# Interface changes in a nanobody designed against a bacterial EthD domain-containing protein

The starting design was a 125-residue nanobody that sat against its target, a bacterial EthD domain-containing protein, mainly through CDR2 and CDR3.

Target sequence: MSIKTILGYDIVPGVSEEEYEAWLFDVHAPDLLANPHLDKIVFNKVLRPVTQASGGTADVPEGLTFYRIAEMYYADEEAYQRYLAWFDENPLPKDRGPGGRTAFRFYLVTESTTVTR

Starting design: QVQLQESGGGLVQAGGSLRLSCTTSGFPIDMYAMSWFRQAPGEEREFVGAIDGLGPTRDYADSVEGRFTISRDNAKNTFYLQMNSLKTEDTAVYYCARAKDLLTLSPREEEYDVWGQGTQVTVSS

Predicted starting complex, target first:
């Protein structure tokens, strides 16, 4: 059973988008992907919420405006636990991490079921 | 009810090693940054090190960097401090603490809202 973590976040005030994106893609994502138990990361920039059946965006709730939603893929629960344990042996220093840059709105550990054609 | 309980303290000779445990209950430890502090007799409580709630990042006080490492086991709700190459100046009561959020790795006590009772570490020469 595959595991996916889903994280909604904003950029901490005072950090520019340019600085954040450079850090995210040049530093943080490579550091995370060095962990052999993480299969991939997908970063989803929110284009617009849809609040009407017609696809419109009228009356967007205040809490629905995320900068990005990230998805991190693990083969199963054991892989996710090994991902966590791997960083015990291979920790990142504070200045390379999300502290002071990322403001998480939610963090969910999910079990995925895929339906295809 | 949120609780932290330290264990594993004791008497050890200089140059030795000791592993402290912080068992948590009432909250998921992967949703909060966690830290260790220590207090020697007659001194203010000082920061030892911290781990972010997501797990990848650490911060350590200069005095312990390279000798102490922080880890956790989410399945056991347990947070660890591995202390190697112990010195007599490491003698103190050690406390674990929960930060108010996922990512704050701070040396400042006011950033922490839950504290353990402490465990004594004594390093003899």
């Amino acid at each position: 059973m595959s595991i996916k973590t889903i994280l909604g976040y904003d950029i901490v005030p005072g950090v520019s988008e340019e600085e954040y994106e450079a850090w995210l893609f040049d530093v943080h994502a490579p550091d995370l992907l060095a962990n052999p138990h993480l299969d991939k990361i997908v970063f989803n920039k929110v284009l617009r919420p849809v609040t009407q059946a017609s696809g419109g965006t009228a009356d967007v709730p205040e809490g629905l405006t995320f900068y990005r939603i990230a998805e991190m893929y693990y083969a199963d629960e054991e892989a996710y636990q090994r991902y966590l344990a791997w960083f015990d042996e291979n920790p990142l220093p504070k200045d390379r991490g999300p502290g002071g840059r990322t403001a998480f709105r939610f963090y969910l550990v999910t079990e995925s079921t895929t339906v295809t054609r | 009810q949120v609780q932290l309980q330290e264990s594993g303290g004791g008497l050890v000779q200089a140059g030795g090693s000791l592993r402290l445990s912080c068992t948590t209950s009432g909250f998921p430890i992967d949703m909060y940054a966690m830290s260790w502090f220590r207090q020697a007799p007659g001194e203010e409580r000082e920061f030892v090190g911290a781990i972010d709630g997501l797990g990848p990042t650490r911060d350590y006080a200069d005095s312990v960097e390279g000798r102490f490492t922080i880890s956790r086991d989410n399945a056991k709700n347990t947070f660890y401090l591995q202390m190697n190459s112990l010195k007599t100046e490491d003698t103190a009561v050690y406390y674990c603490a929960r930060a108010k959020d996922l990512l704050t790795l701070s040396p400042r006590e006011e950033e922490y809202d839950v504290w353990g009772q402490g465990t004594q570490v004594t390093v003899s020469s």

All structures and outcomes here were computed rather than measured in an assay. Numbering is sequential along each chain and follows no antibody scheme.

In CDR2, the backbones of P56 and R58 hydrogen-bonded to the target backbone around L92 and K94, while R58 and D59 formed salt bridges with target D88 and K94, respectively. In CDR3, L102 and L103 rested on target F104, and L105 met target K94. Framework residue S71 touched target D88. Each design was compared with the reference, the best design up to that point.

## Design 1: D52W/P56A/R58M

Binder D52 had only grazed target P98, P56 had rested on target L32, F87 and L92, and R58 had paired with target D88. In terms of predicted binding, the design was a large step backward. It could not be placed reliably on the target. Losing the salt bridge and the proline ring was a plausible cause, as was the added bulk of tryptophan.

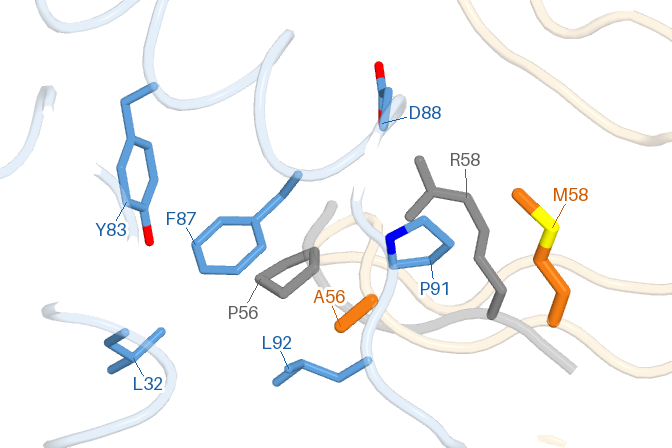
R58M and P56A near target F87, D88 and L92, with old side chains gray, new ones orange and target residues blue. Each close-up shows one of several predicted models, with close polar atoms joined by dashes; only those that persist from model to model count as bonds in the text.

## Design 2: D52N/L102Y/L105I

Binder D52 had lain at the edge of target P98, L102 against target F104, and L105 against target K94. The predicted hold on the target became much looser, and no dependable pose emerged. The larger tyrosine or the β-branched isoleucine may have disturbed CDR3, although the lost charge at position 52 could also have mattered.

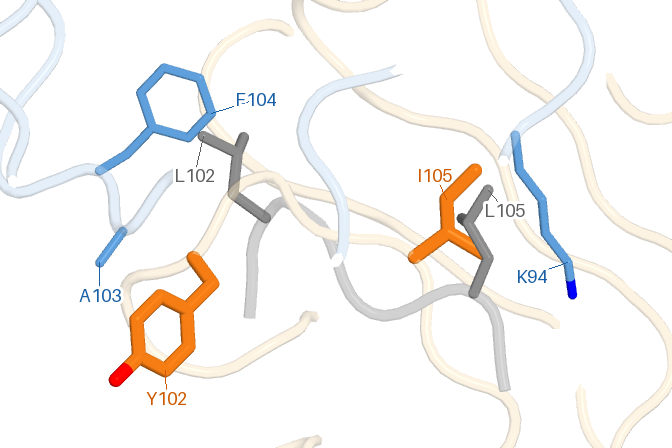
L102Y and L105I near target K94, A103 and F104.

## Design 3: L54Y/T57R/R58K

Binder L54 had contacted target F104 and Y107, T57 had touched target L92, and R58 had engaged target F87, D88 and P91. The combination lost heavily in predicted binding, and its placement was uncertain. Tyrosine and arginine may have crowded nonpolar contacts, and lysine, though still positive, lacks arginine's flat hydrogen-bonding group.

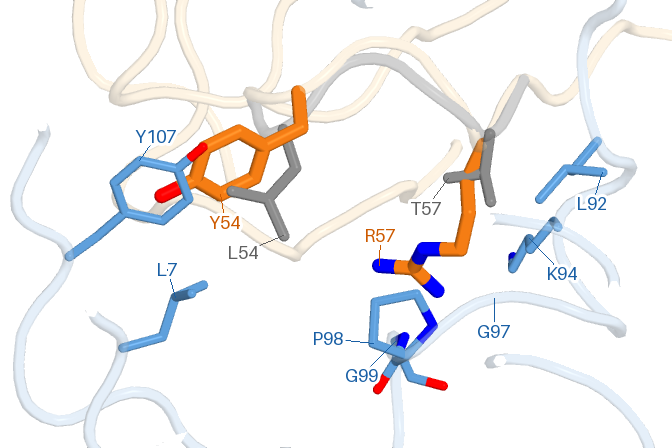
L54Y and T57R, with the variant laid onto the earlier design's pose, near target L92, K94 and Y107.

## Design 4: M31R/P56E

Binder M31, in CDR1, had made no lasting contact, whereas P56 had sat among target L32, F87 and L92. In predicted binding, this design was an improvement, and it became the reference.

E56 gained a hydrogen bond to target Y83 and kept both the F87 contact and the backbone bond to L92. R31 made no lasting contact either. The new hydrogen bond may have offset the reduced nonpolar packing, but the gain could not be assigned to either change.

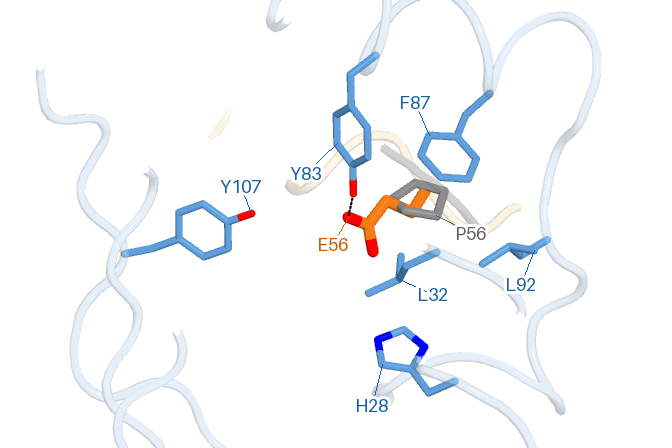
P56E among target L32, Y83, F87 and L92.

## Design 5: L54P/E56P/L103I

Binder L54 had touched target F104 and Y107, E56 had bonded to target Y83, and L103 had lain on target P98, T102 and F104. The modelled hold on the target tightened, and all three changes joined R31 in the new reference.

P54 kept only the contact with target Y107. The restored P56 regained its packing against target L32 and L92, and I103 added target G99. Elsewhere, binder L102 reached target Y107, while R58 lost its bond to the backbone of target F87. The prolines may have stiffened CDR2 in a suitable shape, though a better fit of isoleucine was also possible.

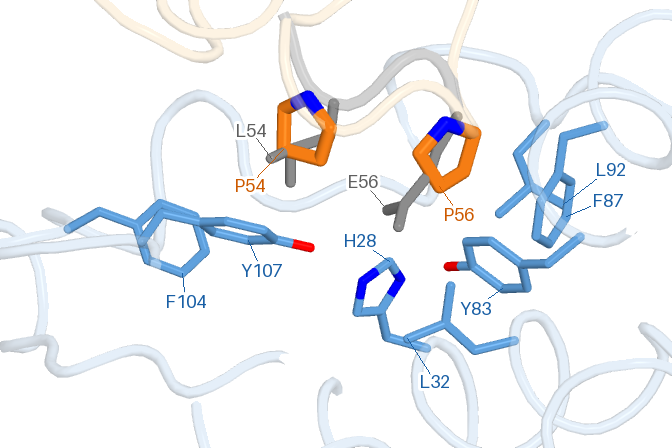
E56P and L54P near target L32, F87, L92 and Y107.

## Design 6: T57V

Binder T57 had leaned on target L92. The change was a winner for predicted binding and was carried into the reference. V57 kept that contact and also met target K94. Valine resembles threonine in shape but has a methyl in place of the hydroxyl, which probably suited the leucine and the aliphatic stem of the lysine.

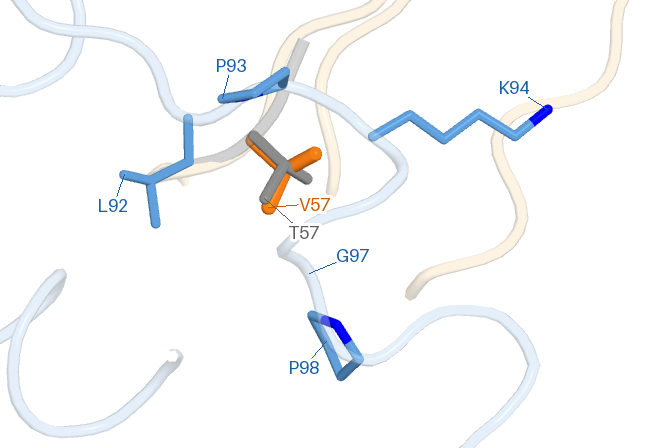
T57V beside target L92, P93 and K94.

## Design 7: G55V/R58I

Binder G55 had just brushed target F87, and R58 had lain along target P91 while pairing with D88. In terms of predicted binding, the design fell far behind the reference, with no reliable pose. Isoleucine could not supply the salt bridge, and valine may have strained a loop conformation open to glycine.

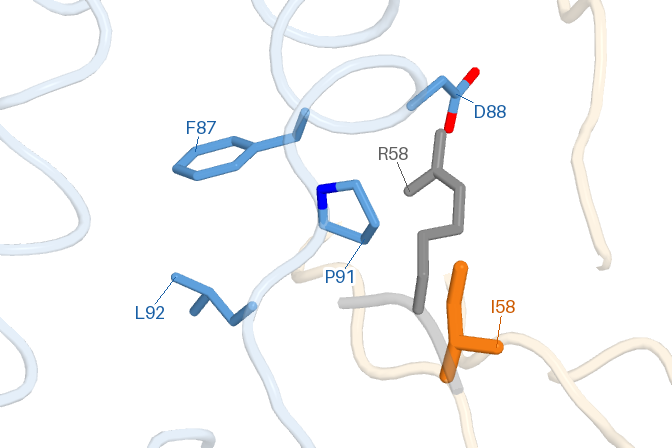
R58I near target F87, D88 and P91.

## Design 8: I103G

Binder I103 had rested on target P98 and F104. The computed hold became much looser. G103 made no persistent contact, binder L102 left target F104, and both R58 and L105 lost their backbone bonds to target K94.

New contacts did not compensate, among them binder D30 with target Y80 and P54 with target F104. The isoleucine side chain therefore appeared to seat its neighbours as well as cover a hydrophobic patch.

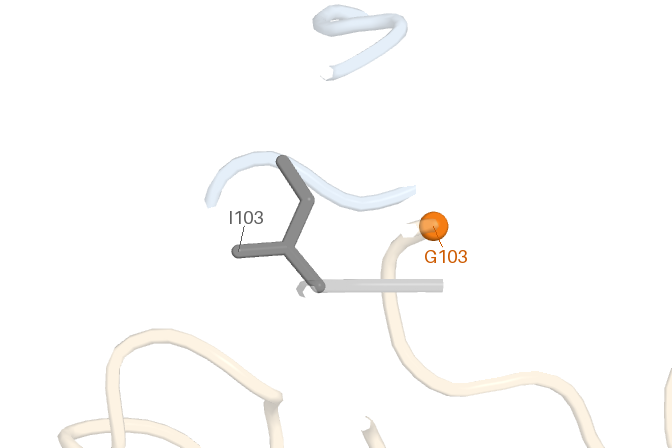
I103G, with the old binder laid onto the new pose and no target residue close enough to be drawn.

## Design 9: P56M/R58G/I103F

Binder P56 had contacted target L32, F87 and L92, R58 had paired with target D88, and I103 had covered target P98 and F104. This set was a heavy loser for predicted binding and gave no trustworthy placement. Glycine removed the charged side chain and probably made CDR2 more flexible, while the two larger residues may have fitted poorly.

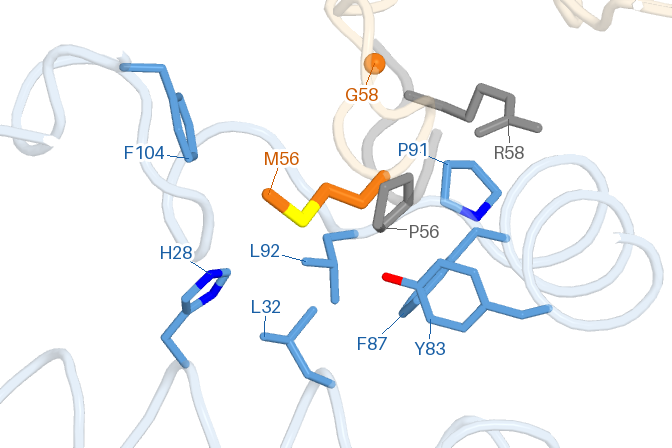
P56M and R58G near target L32, F87, P91 and L92.

## Design 10: P56L/V57A/L102W

Binder P56 had sat against target L32, F87 and L92, V57 against target L92 and K94, and L102 against target F104 and Y107. For predicted binding, this was a large step back, and the pose was unresolved. All three positions stayed nonpolar, which suggested that size and shape mattered in at least one.

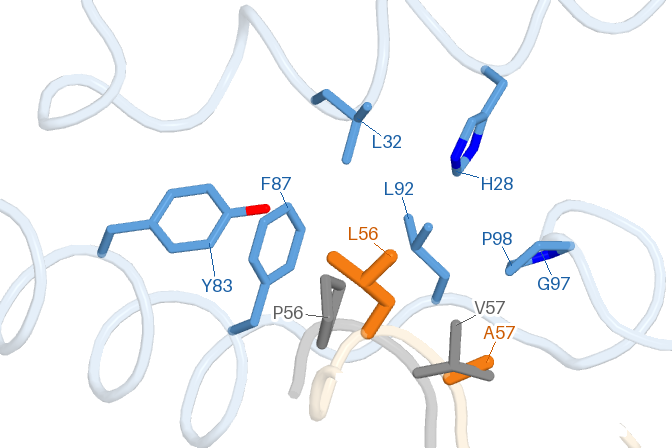
P56L and V57A near target L32, F87 and L92.

## Design 11: P56E

The ring of binder P56 had nestled among target L32, F87 and L92. The predicted hold was neither appreciably tighter nor looser, so the reference kept proline.

E56 touched target L32, Y83 and F87, hydrogen-bonded to Y83 and retained the backbone bond to L92. Binder I103 gained target T102, but R58 lost its backbone bond to target K94 and S71 left target D88. Gains and losses apparently cancelled, a further reason not to credit glutamate alone for design 4.

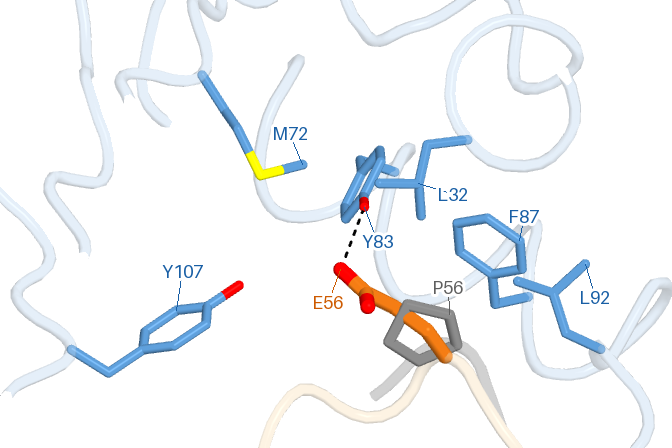
P56E near target L32, Y83 and F87.

## Design 12: P54W/R58Y/L105Q

Binder P54 had touched target Y107, R58 had paired with target D88, and L105 had held target K94. The design lost by a wide margin in predicted binding.

W54 additionally reached target L7 and M72, Y58 hydrogen-bonded to target D88, and Q105 bonded to the target backbone at G100 and T102. Losing the salt bridge and the backbone bonds to target K94 probably outweighed these contacts.

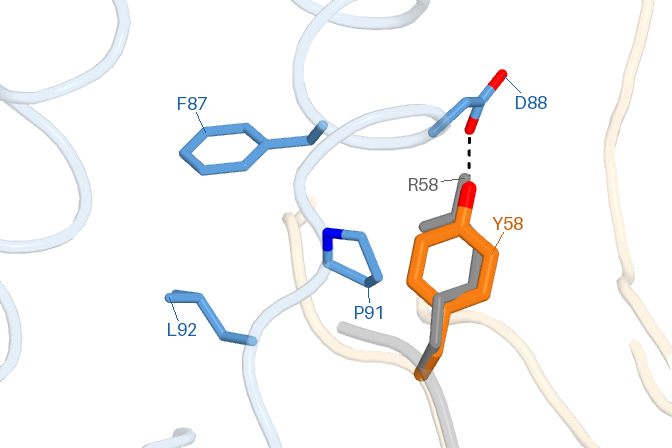
R58Y beside target D88, P91 and L92.

## Design 13: P54L/I103V

Binder P54 had met target Y107, and I103 had met target P98 and F104. In terms of predicted binding, the pair was a step backward.

L54 added target L7 and F104, and V103 added target G99, but binder L102 left target Y107 and S71 left target D88. The contacts did not clearly explain the result. A less rigid CDR2 or the smaller side chain at position 103 could have been responsible.

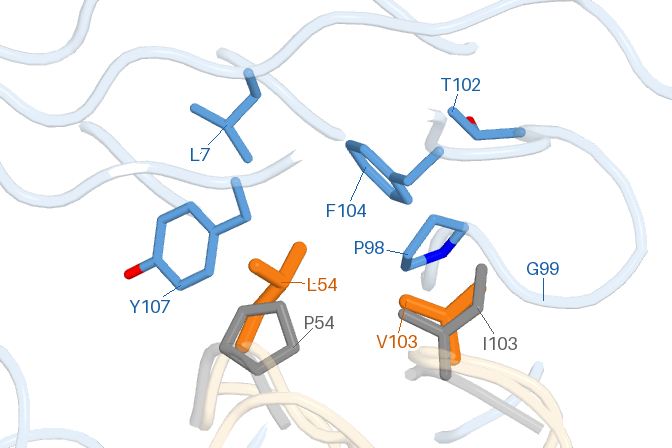
I103V and P54L near target L7, P98, F104 and Y107.

## Design 14: P54Q/R58K/I103V

Binder P54 had rested on target Y107, R58 had engaged target D88 and P91, and I103 had covered target P98 and F104. The expected hold on the target was far looser.

Q54 hydrogen-bonded to target Y80, and V103 again added target G99. K58 kept the salt bridge but lacked the backbone bond to target K94, and binder S71 left target D88. Positive charge alone may not have sufficed at position 58, although the accompanying changes left this uncertain.

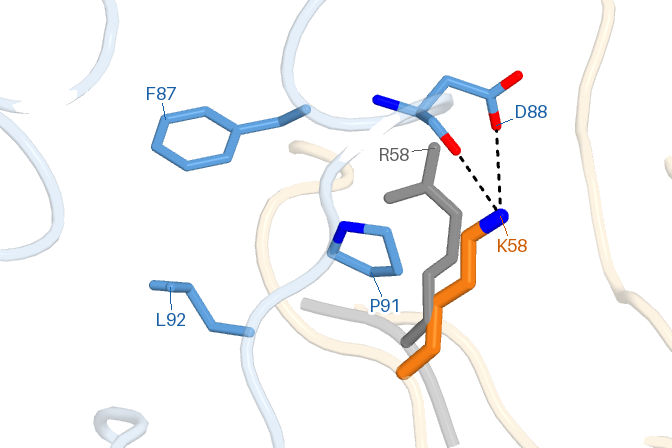
R58K beside target F87, D88 and P91.

## Design 15: I103W

Binder I103 had spanned target P98 and F104. The change was a heavy loser for predicted binding. W103 kept target F104 and touched target A103, but lost P98. The indole was probably too large for the space that isoleucine had filled.

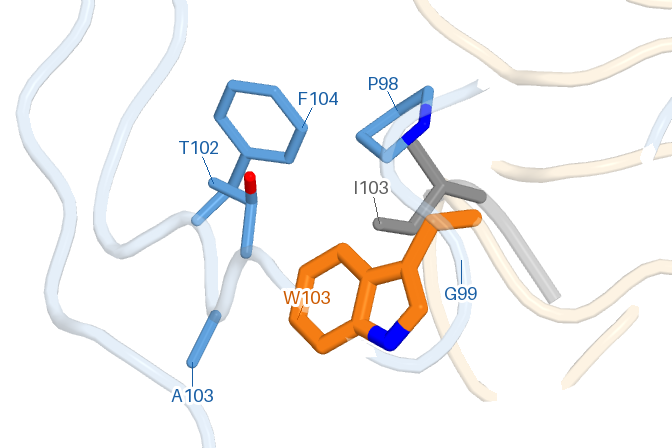
I103W near target P98, A103 and F104.

## Final design: M31R/L54P/T57V/L103I

Design 6 was the best overall. It had a confidently modelled interface and was predicted to bind far better than the start.

Final sequence: QVQLQESGGGLVQAGGSLRLSCTTSGFPIDRYAMSWFRQAPGEEREFVGAIDGPGPVRDYADSVEGRFTISRDNAKNTFYLQMNSLKTEDTAVYYCARAKDLITLSPREEEYDVWGQGTQVTVSS

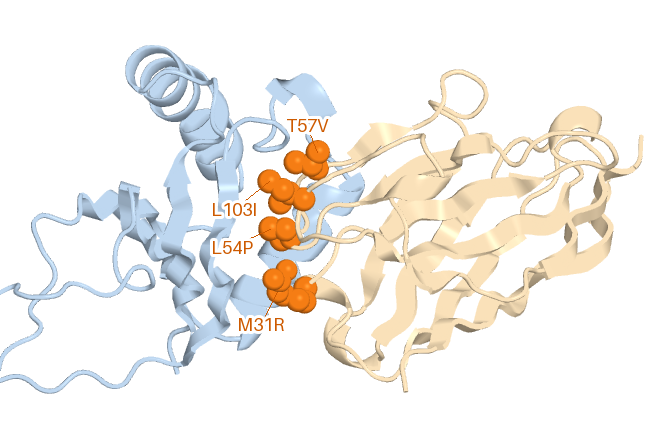
The final complex, with the target pale blue, the binder pale orange and side chains that differ from the start as orange spheres.

## What the predictions favored

The predictions favored a CDR2 whose backbone paired with target L92 and K94, with binder R58 and D59 forming salt bridges to target D88 and K94. Every design that replaced R58 fared far worse, although each also carried other changes. Valine rather than threonine at binder position 57 was the only gain isolated to one change. Position 56 accepted either proline against target L32, F87 and L92, or glutamate reaching target Y83. Proline at position 54, against target Y107, was supported only in combination, as was R31, which made no lasting contact.

In CDR3, the predictions favored a medium-sized, branched hydrophobic residue at binder position 103, with isoleucine covering target P98 and F104. The best design also kept L102 on target F104 and Y107, and L105 on target K94. The results argued against glycine or tryptophan at position 103, against replacing R58, and against trading the backbone bonds to target K94 for new contacts elsewhere.